Researcher: The target is a DUF982 domain-containing protein from Rhodobacterales, and the binder is a nanobody.

Target sequence: MPTSPRIPFDQMPAPQQAGILCNDPRFQRFAAMRCGLPGQQFGETAAAAYLRNCCKITSRNALSTDPTAAKAFEALKTSFDGWTGKQAMPRGKGR

Starting design: QVQLVESGGGVVQPGRSLRLSCAASGFTSSNTRMGWYRQAPGKQRELVASIIDFIGSINYADSVKGRFTISRDNSKNTMYLQMNSLKPEDTAVYYCAKGTIGYSGPKKKYWGQGTQVTVSS

Predicted complex (target, then binder):
């Protein structure tokens, strides 16, 4: 359970956002589904590998420094958000 | 331009082994999942084994665990399926498949023509 200061997710630096997502069980299930392994339990490590593969990066810091990676990360987040809406538990306001 | 070519199928007795090969060409990215599928008459195509390179994941159907081994030789861009201790219920057309992995867009999947494996006494 996060107890950190109240900063809106969308205002966090992109590397921090990526870290939160990779530890989010919903994002882990999304990553497994996109990899063609629905129902397999992904952990943080597999989710992170999936995220880096989607953004064409080797380090999360590139999300702050490479505009192409940043754009891919925004698209990944948008796709994940759409998927959570289909799960009837949107990622929206309750954060 | 993407091409998958299977080989190694045949007719064998129960308890024997076969090794299937799938040569792949035209793929440009490590964003791929490769696997073997099979389809027996009157049944739906099912996943037998798969590899996802960027997470180092290898998965097997429960019915083949311990008997079948999937592997890759990246220098030849070839995937293999070693099938040991074959049973009549392994009789099927075996397909090699390769697909892209991403966050959106169409999931392109490419299939070989299939190779028949028949296990009978």
């Amino acid at each position: 359970m996060p107890t950190s200061p109240r900063i809106p997710f969308d205002q966090m630096p992109a590397p921090q956002q990526a870290g939160i997502l990779c530890n989010d069980p919903r994002f882990q299930r999304f990553a497994a589904m996109r990899c063609g392994l629905p129902g397999q339990q992904f952990g943080e490590t597999a989710a992170a590998a999936y995220l880096r593969n989607c953004c064409k990066i080797t380090s999360r810091n590139a999300l702050s420094t490479d505009p192409t990676a940043a754009k891919a990360f925004e698209a990944l987040k948008t796709s994940f958000d759409g998927w959570t809406g289909k799960q009837a538990m949107p990622r929206g306001k309750g954060r | 331009q993407v091409q998958l070519v299977e080989s190694g199928g045949g007719v064998v007795q129960p308890g024997r082994s076969l090794r299937l090969s799938c040569a792949a060409s035209g793929f440009t990215s490590s964003n791929t999942r490769m696997g073997w599928y099979r389809q027996a008459p009157g049944k739906q195509r099912e996943l037998v084994a798969s590899i996802i390179d960027f997470i180092g994941s290898i998965n097997y159907a429960d019915s083949v665990k311990g008997r079948f081994t999937i592997s890759r030789d990246n220098s030849k861009n070839t995937m293999y399926l070693q099938m040991n201790s074959l049973k009549p219920e392994d009789t099927a057309v075996y397909y090699c498949a390769k697909g892209t992995i991403g966050y959106s867009g169409p999931k392109k999947k490419y299939w070989g023509q299939g190779t028949q494996v028949t296990v009978s006494s």

How does this design sit on the target?

Modeller: All structures and binding effects here are computed, not measured. Numbering runs sequentially along each chain, without an antibody scheme.

In CDR1, Asn31 hydrogen-bonds to target Asn53, and Arg33 rests against target Gly36. CDR2 is hydrophobic: Ile52 meets target Cys35 and Leu37, Phe54 covers target Cys35, Ala49, Tyr50 and Asn53, and Ile55 touches target Phe42 and Ala46. In CDR3, Ile101 lies against target Cys35 and Tyr50, while Gly102 makes backbone hydrogen bonds to target Arg34 and Tyr50. Tyr103 sits among the target's helical residues Cys54, Ala75, Leu76 and Ser79, with a backbone hydrogen bond to the last.

Researcher: How does the binder's I52W variant compare with the start in affinity?

Modeller: It is predicted to fall short. Isoleucine fits against target Cys35 and Leu37, whereas the variant has no reliable pose. The much larger indole may not fit there.

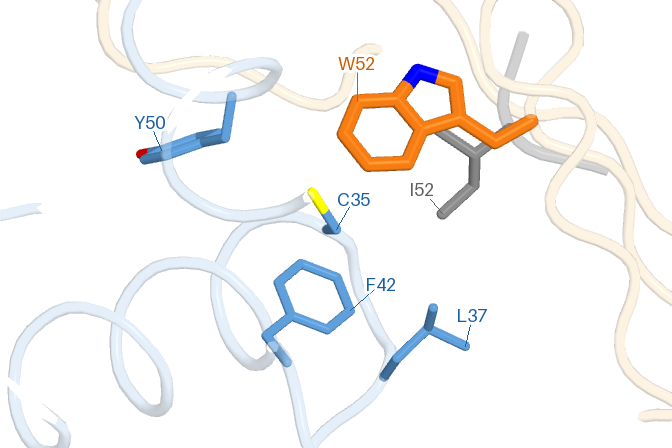
I52W overlaid on the earlier pose near target Cys35 and Leu37, with the old side chain gray, the new one orange and target residues blue. In every panel, a dashed line is a polar contact in that particular model; the description keeps to bonds found in a majority of the models.

Researcher: Should I expect N31L with Y103F to boost binding?

Modeller: No, expect a decline. Leucine cannot make Asn31's hydrogen bond to target Asn53, and phenylalanine lacks Tyr103's hydroxyl. Either loss could matter, but the pose is uncertain and the effects cannot be separated.

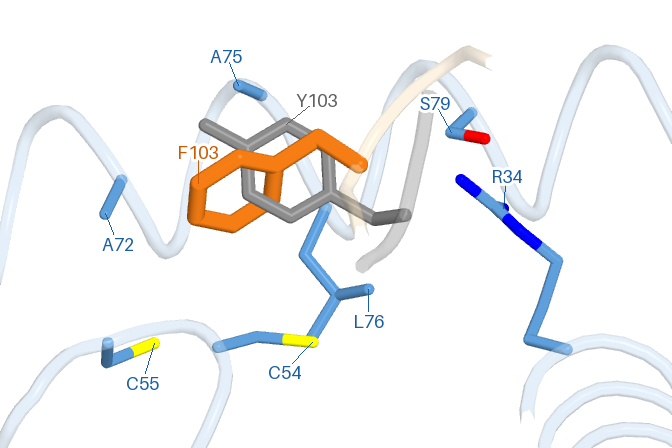
Y103F near target Cys54, Ala75, Leu76 and Ser79.

Researcher: Would I101Y with Y103W be preferred for engaging the target?

Modeller: No, the working design is predicted to bind better. Both substitutions enlarge side chains already in contact, at target Cys35 and Tyr50 and around target Leu76. Crowding is plausible, though the variant cannot be placed confidently.

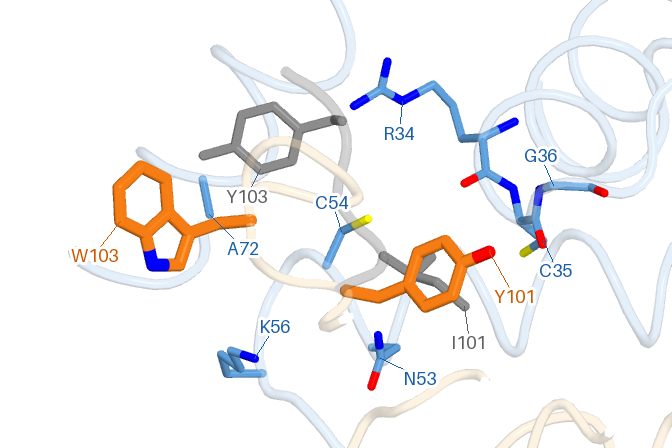
I101Y and Y103W overlaid on the earlier pose near target Cys35, Cys54 and Ala72.

Researcher: I'm worried K107R might wreck binding. Should I be?

Modeller: No, predicted binding is about the same. Lysine grazes target Met33 and Arg34, while arginine lies against that Arg34 and hydrogen-bonds to its backbone. Repulsion between the positive charges may cancel the gain, and the substitution is not kept.

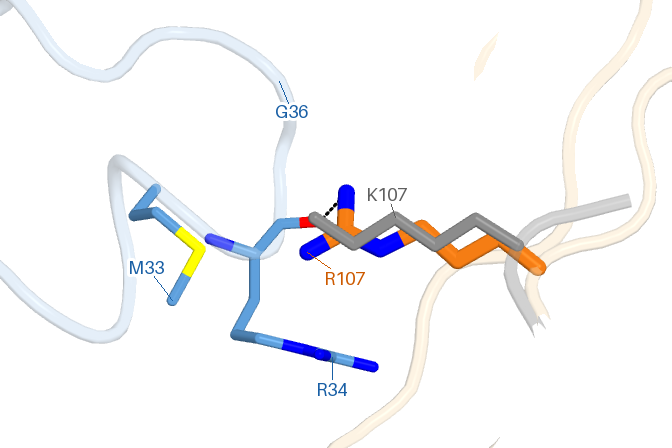
K107R beside target Met33, Arg34 and Gly36.

Researcher: How does I52L with F54P compare with the working design?

Modeller: Its predicted affinity is lower, with no dependable pose. Proline removes the ring covering target Cys35, Ala49, Tyr50 and Asn53 and restricts the backbone, while leucine changes the shape offered to target Leu37. Either could contribute.

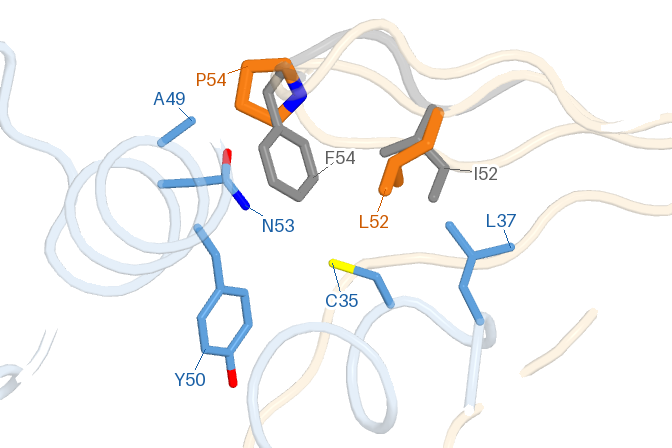
I52L and F54P overlaid on the earlier pose near target Cys35, Leu37 and Tyr50.

Researcher: Is a boost likely from S30L with N59S?

Modeller: No, expect essentially no change. Ser30 only brushes target Asn53, and Asn59 target Leu37 and Gln40. Neither replacement holds a steady contact, so little seems at stake. Binder Tyr103 also trades packing against target Ser79 for Ala72.

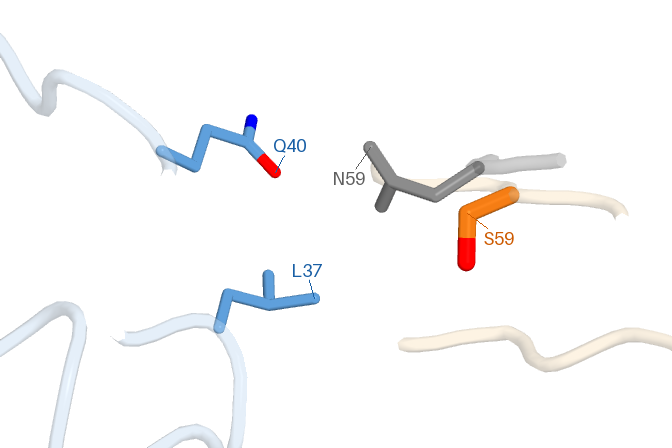
N59S near target Leu37 and Gln40.

Researcher: Would S30Y with G105E be preferred over the working design?

Modeller: No, neither design is predicted to bind better. Tyr30 stays peripheral, skimming target Asn53 and Lys56. Glu105 forms a salt bridge with target Arg34, which glycine hardly reached. The cost of taking water away from those charges may offset their attraction.

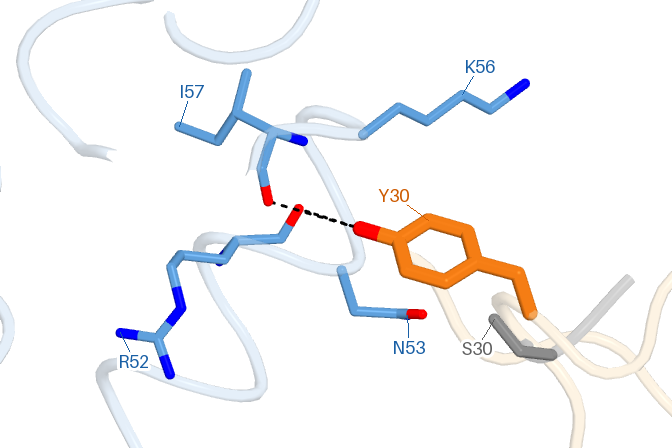
S30Y near target Asn53 and Lys56.

Researcher: Should I worry about I101L with S104D?

Modeller: Yes, binding is predicted to worsen. Leucine moves the branch point of the side chain against target Cys35 and Tyr50, and aspartate adds charge where serine lightly touched target Arg34 and Ser79. Without a trustworthy pose, the cause stays open.

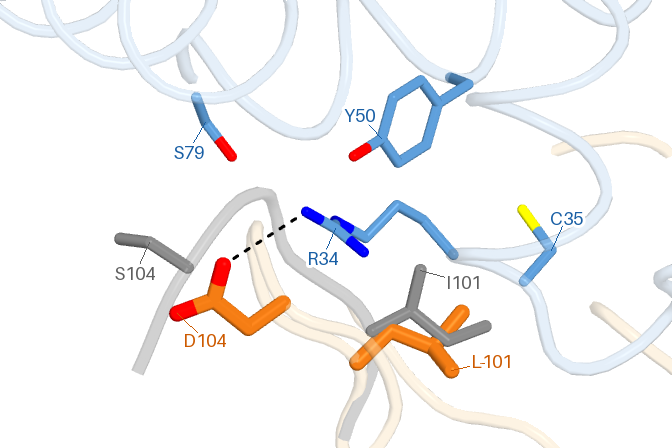
I101L and S104D with target Arg34, Cys35, Tyr50 and Ser79.

Researcher: How does G102L with G105A compare in affinity?

Modeller: It is expected to trail the working design, and its placement is unclear. Gly102 made backbone hydrogen bonds to target Arg34 and Tyr50, while Gly105 scarcely touched the target. Replacing both may crowd the interface or restrict the loop's shape.

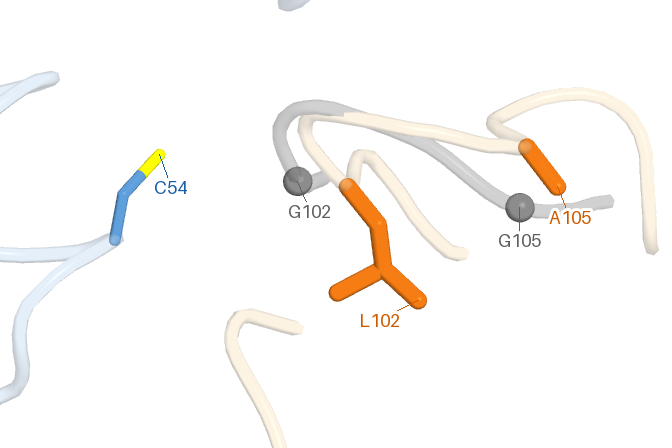
G102L and G105A with target Cys54.

Researcher: Should I expect R33V with I101F to strengthen binding?

Modeller: No, a decline is predicted. Valine shortens and neutralizes the side chain at target Gly36, while phenylalanine adds bulk at target Cys35 and Tyr50. No convincing pose emerges to show which matters.

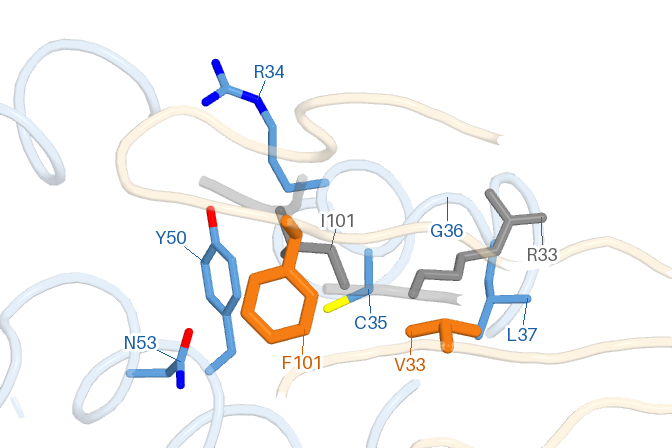
R33V and I101F near target Cys35, Gly36 and Tyr50.

Researcher: Would G102D with K107Y engage the target better?

Modeller: No, the predictions are about level. Asp102 keeps the backbone hydrogen bond to target Arg34 but loses the one to Tyr50, and Tyr107 gains packing against target Cys35 and Gly36. Binder Ile52 leaves target Cys35, and Tyr103 swaps packing at target Ser79 for Ala72. Gains and losses appear to balance.

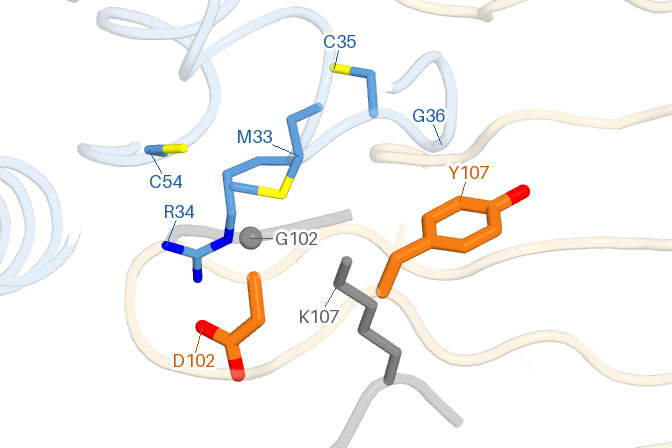
G102D and K107Y near target Arg34, Cys35 and Gly36.

Researcher: I'm concerned G102Y might damage binding. Should I be?

Modeller: Yes, weaker binding is predicted, with no settled pose. A large ring may not fit where glycine's backbone bonds to target Arg34 and Tyr50. That would agree with the leucine variant declining and the smaller aspartate being tolerated, though both carried second substitutions.

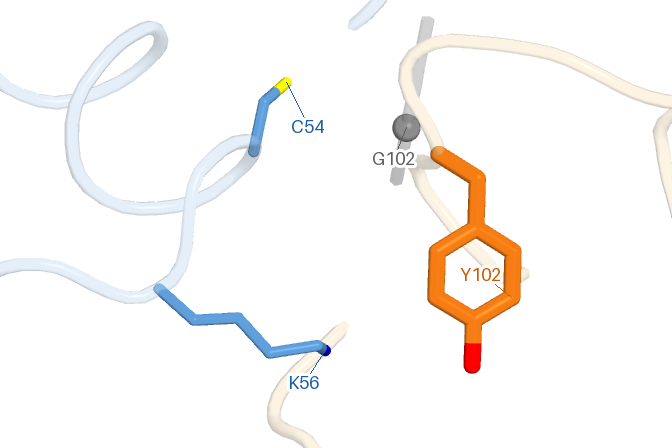
G102Y near target Cys54 and Lys56.

Researcher: How does F54M measure up against the working design?

Modeller: It falls short in predicted affinity, and its contacts are uncertain. Methionine is still hydrophobic, so the surface formed by target Cys35, Ala49, Tyr50 and Asn53 probably prefers a flat, rigid ring to a flexible chain.

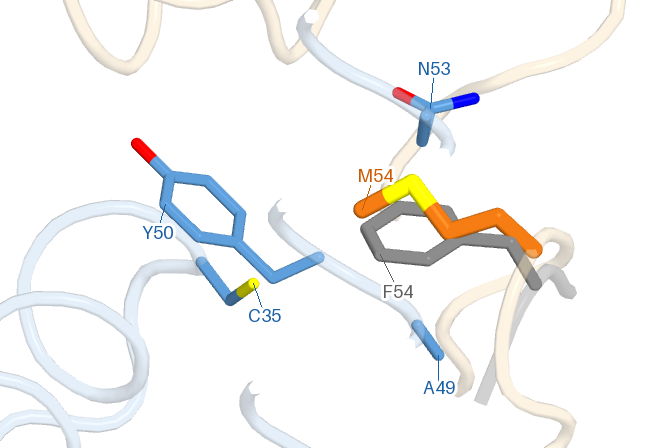
F54M with target Cys35, Ala49, Tyr50 and Asn53.

Researcher: Should I expect a boost from Y103N?

Modeller: No, expect about the same binding. Asparagine gives up much of tyrosine's packing but still touches target Leu76. It hydrogen-bonds to target Ser79 and the backbone of Ala75, and takes over binder Gly102's backbone bond to target Arg34. Polar contacts seem to compensate for the ring.

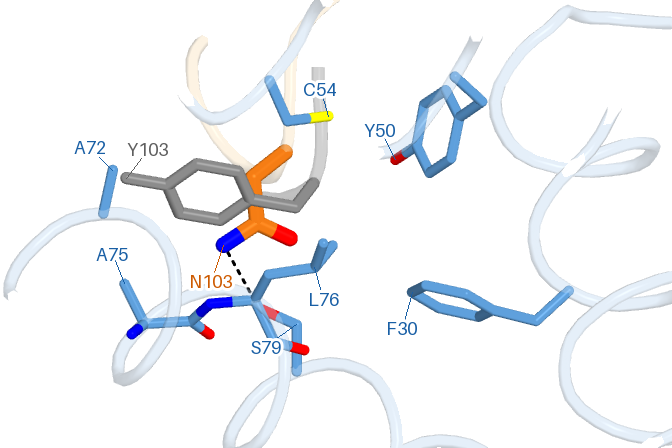
Y103N among target Ala75, Leu76 and Ser79.

Researcher: Would S30F with Y103F be preferred?

Modeller: No, the working design, still the starting sequence, is predicted to bind better. The variant lacks a reliable pose. Both Y103F variants decline, while other large residues are tolerated at binder position 30. That casts suspicion on phenylalanine near target Leu76, without isolating it.

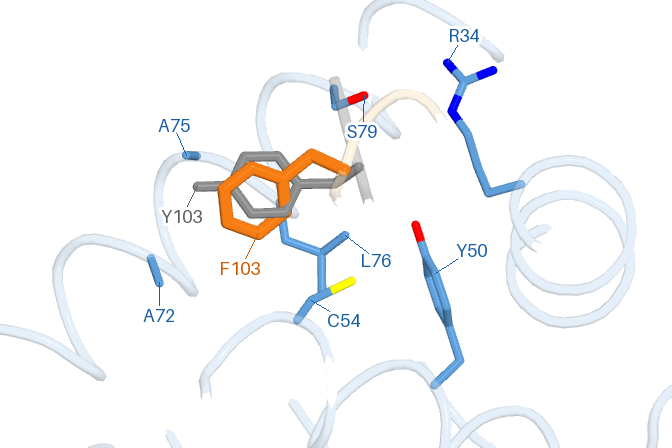
Y103F near target Tyr50, Cys54, Leu76 and Ser79.

Researcher: I'm worried T32D with Y103P might wreck binding. Should I be?

Modeller: No, binding is predicted to improve, and this becomes the working design. Thr32 had no steady contact, whereas Asp32 just reaches target Asn53 and Lys56. Pro103 keeps tyrosine's packing against target Cys54, Ala75 and Leu76, adds Ala72, and makes backbone hydrogen bonds to target Arg34 and Ser79. Binder Gly102 loses its bond to target Tyr50.

Proline's compact ring may suit this helical surface and steady the loop, and aspartate may complement the nearby lysine. Neither can take sole credit.

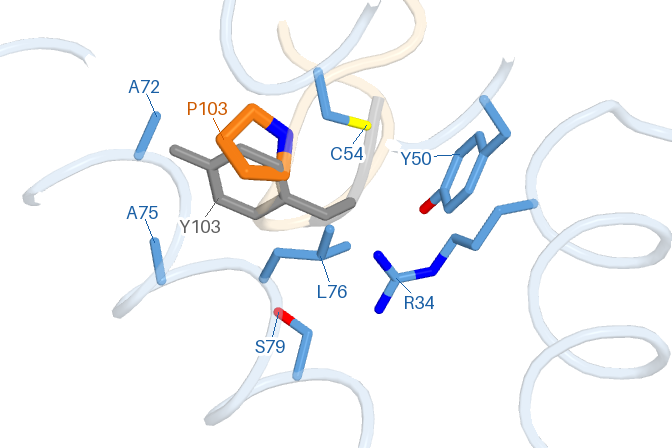
Y103P among target Cys54, Ala72, Ala75 and Leu76.

Researcher: How does F54R with I101V compare with this working design?

Modeller: It is predicted to fall far short, with no credible pose. Arginine brings charge to the largely nonpolar patch under Phe54. Valine trims Ile101, which here touches target Cys35 and Tyr50 and makes a backbone hydrogen bond to target Asn53. Both may erode the same packing.

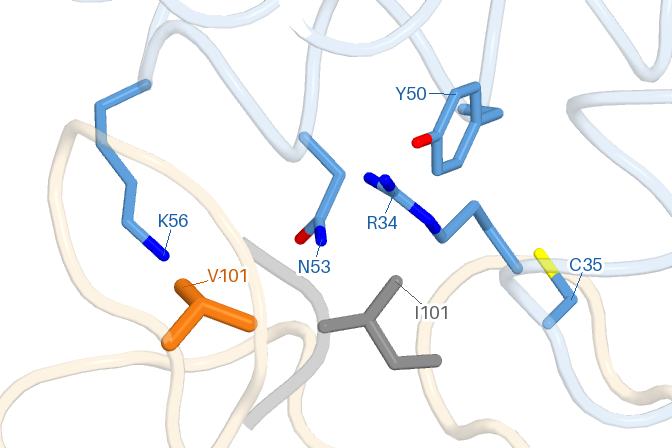
I101V overlaid on the earlier pose near target Cys35, Tyr50 and Asn53.

Researcher: Should I expect R33I to boost binding?

Modeller: Yes, a large boost is predicted, and the substitution is kept. In the working design, arginine only skims target Cys35 and Gly36, whereas isoleucine packs against Cys35. Replacing a flexible, charged chain with a branched hydrophobic one plausibly completes the cluster there, outweighing binder Ile101's lost backbone bond to target Asn53. The earlier R33V variant may have suffered from valine's shorter reach or from I101F.

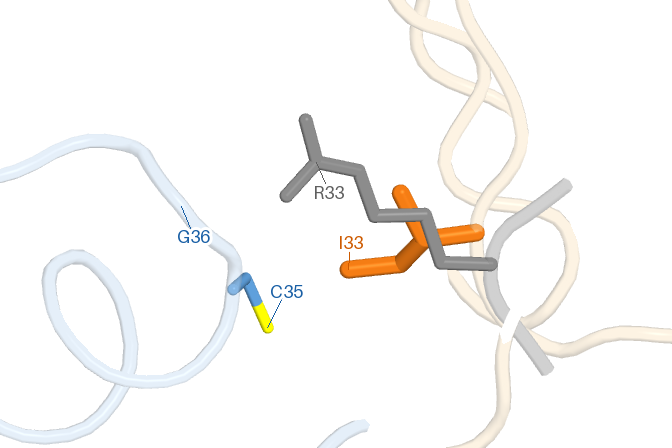
R33I beside target Cys35 and Gly36.

Researcher: Which design ranks highest overall?

Modeller: The one carrying T32D, R33I and Y103P, which is predicted to bind far better than the start.

Final design: QVQLVESGGGVVQPGRSLRLSCAASGFTSSNDIMGWYRQAPGKQRELVASIIDFIGSINYADSVKGRFTISRDNSKNTMYLQMNSLKPEDTAVYYCAKGTIGPSGPKKKYWGQGTQVTVSS

Its interface is confidently modelled. Asp32 hydrogen-bonds to target Asn53, Ile33 and Phe54 share target Cys35, and Asn59 rests on target Leu37. Ile55 and Pro103 hold their hydrophobic patches, and Pro103 keeps its backbone bond to target Ser79.

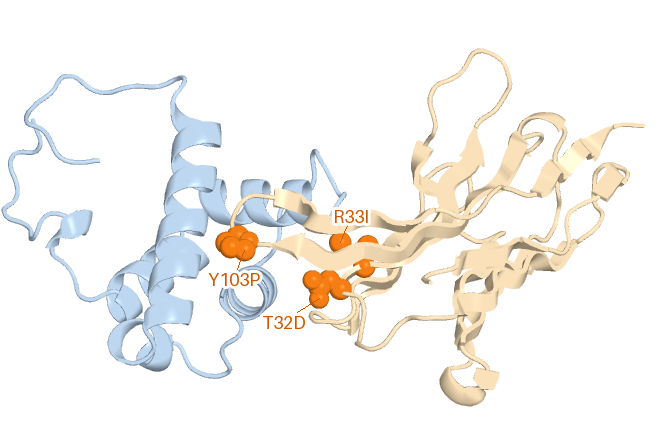
The final complex, with the target pale blue, the binder pale orange and the T32D, R33I and Y103P side chains as orange spheres.

Researcher: What does this target want from a binder?

Modeller: The predictions favor closely fitted hydrophobic packing around target Cys35. The clearest evidence supports isoleucine at binder position 33 and phenylalanine at 54, whose ring extends over target Ala49, Tyr50 and Asn53. Binder Ile55 covers target Phe42 and Ala46, though no variant tests it. Proline at binder position 103, against the target's helices, is favored together with aspartate at 32, near target Asn53.

They disfavor large aromatics at binder positions 52 and 102, and losing the ring at 54. Every variant replacing binder Ile101, or putting phenylalanine or tryptophan at 103, also declines, though always with a second substitution. Extra charged contacts with target Arg34 bring no predicted gain, so the fit of the central side chains appears to matter more than additions at the edge.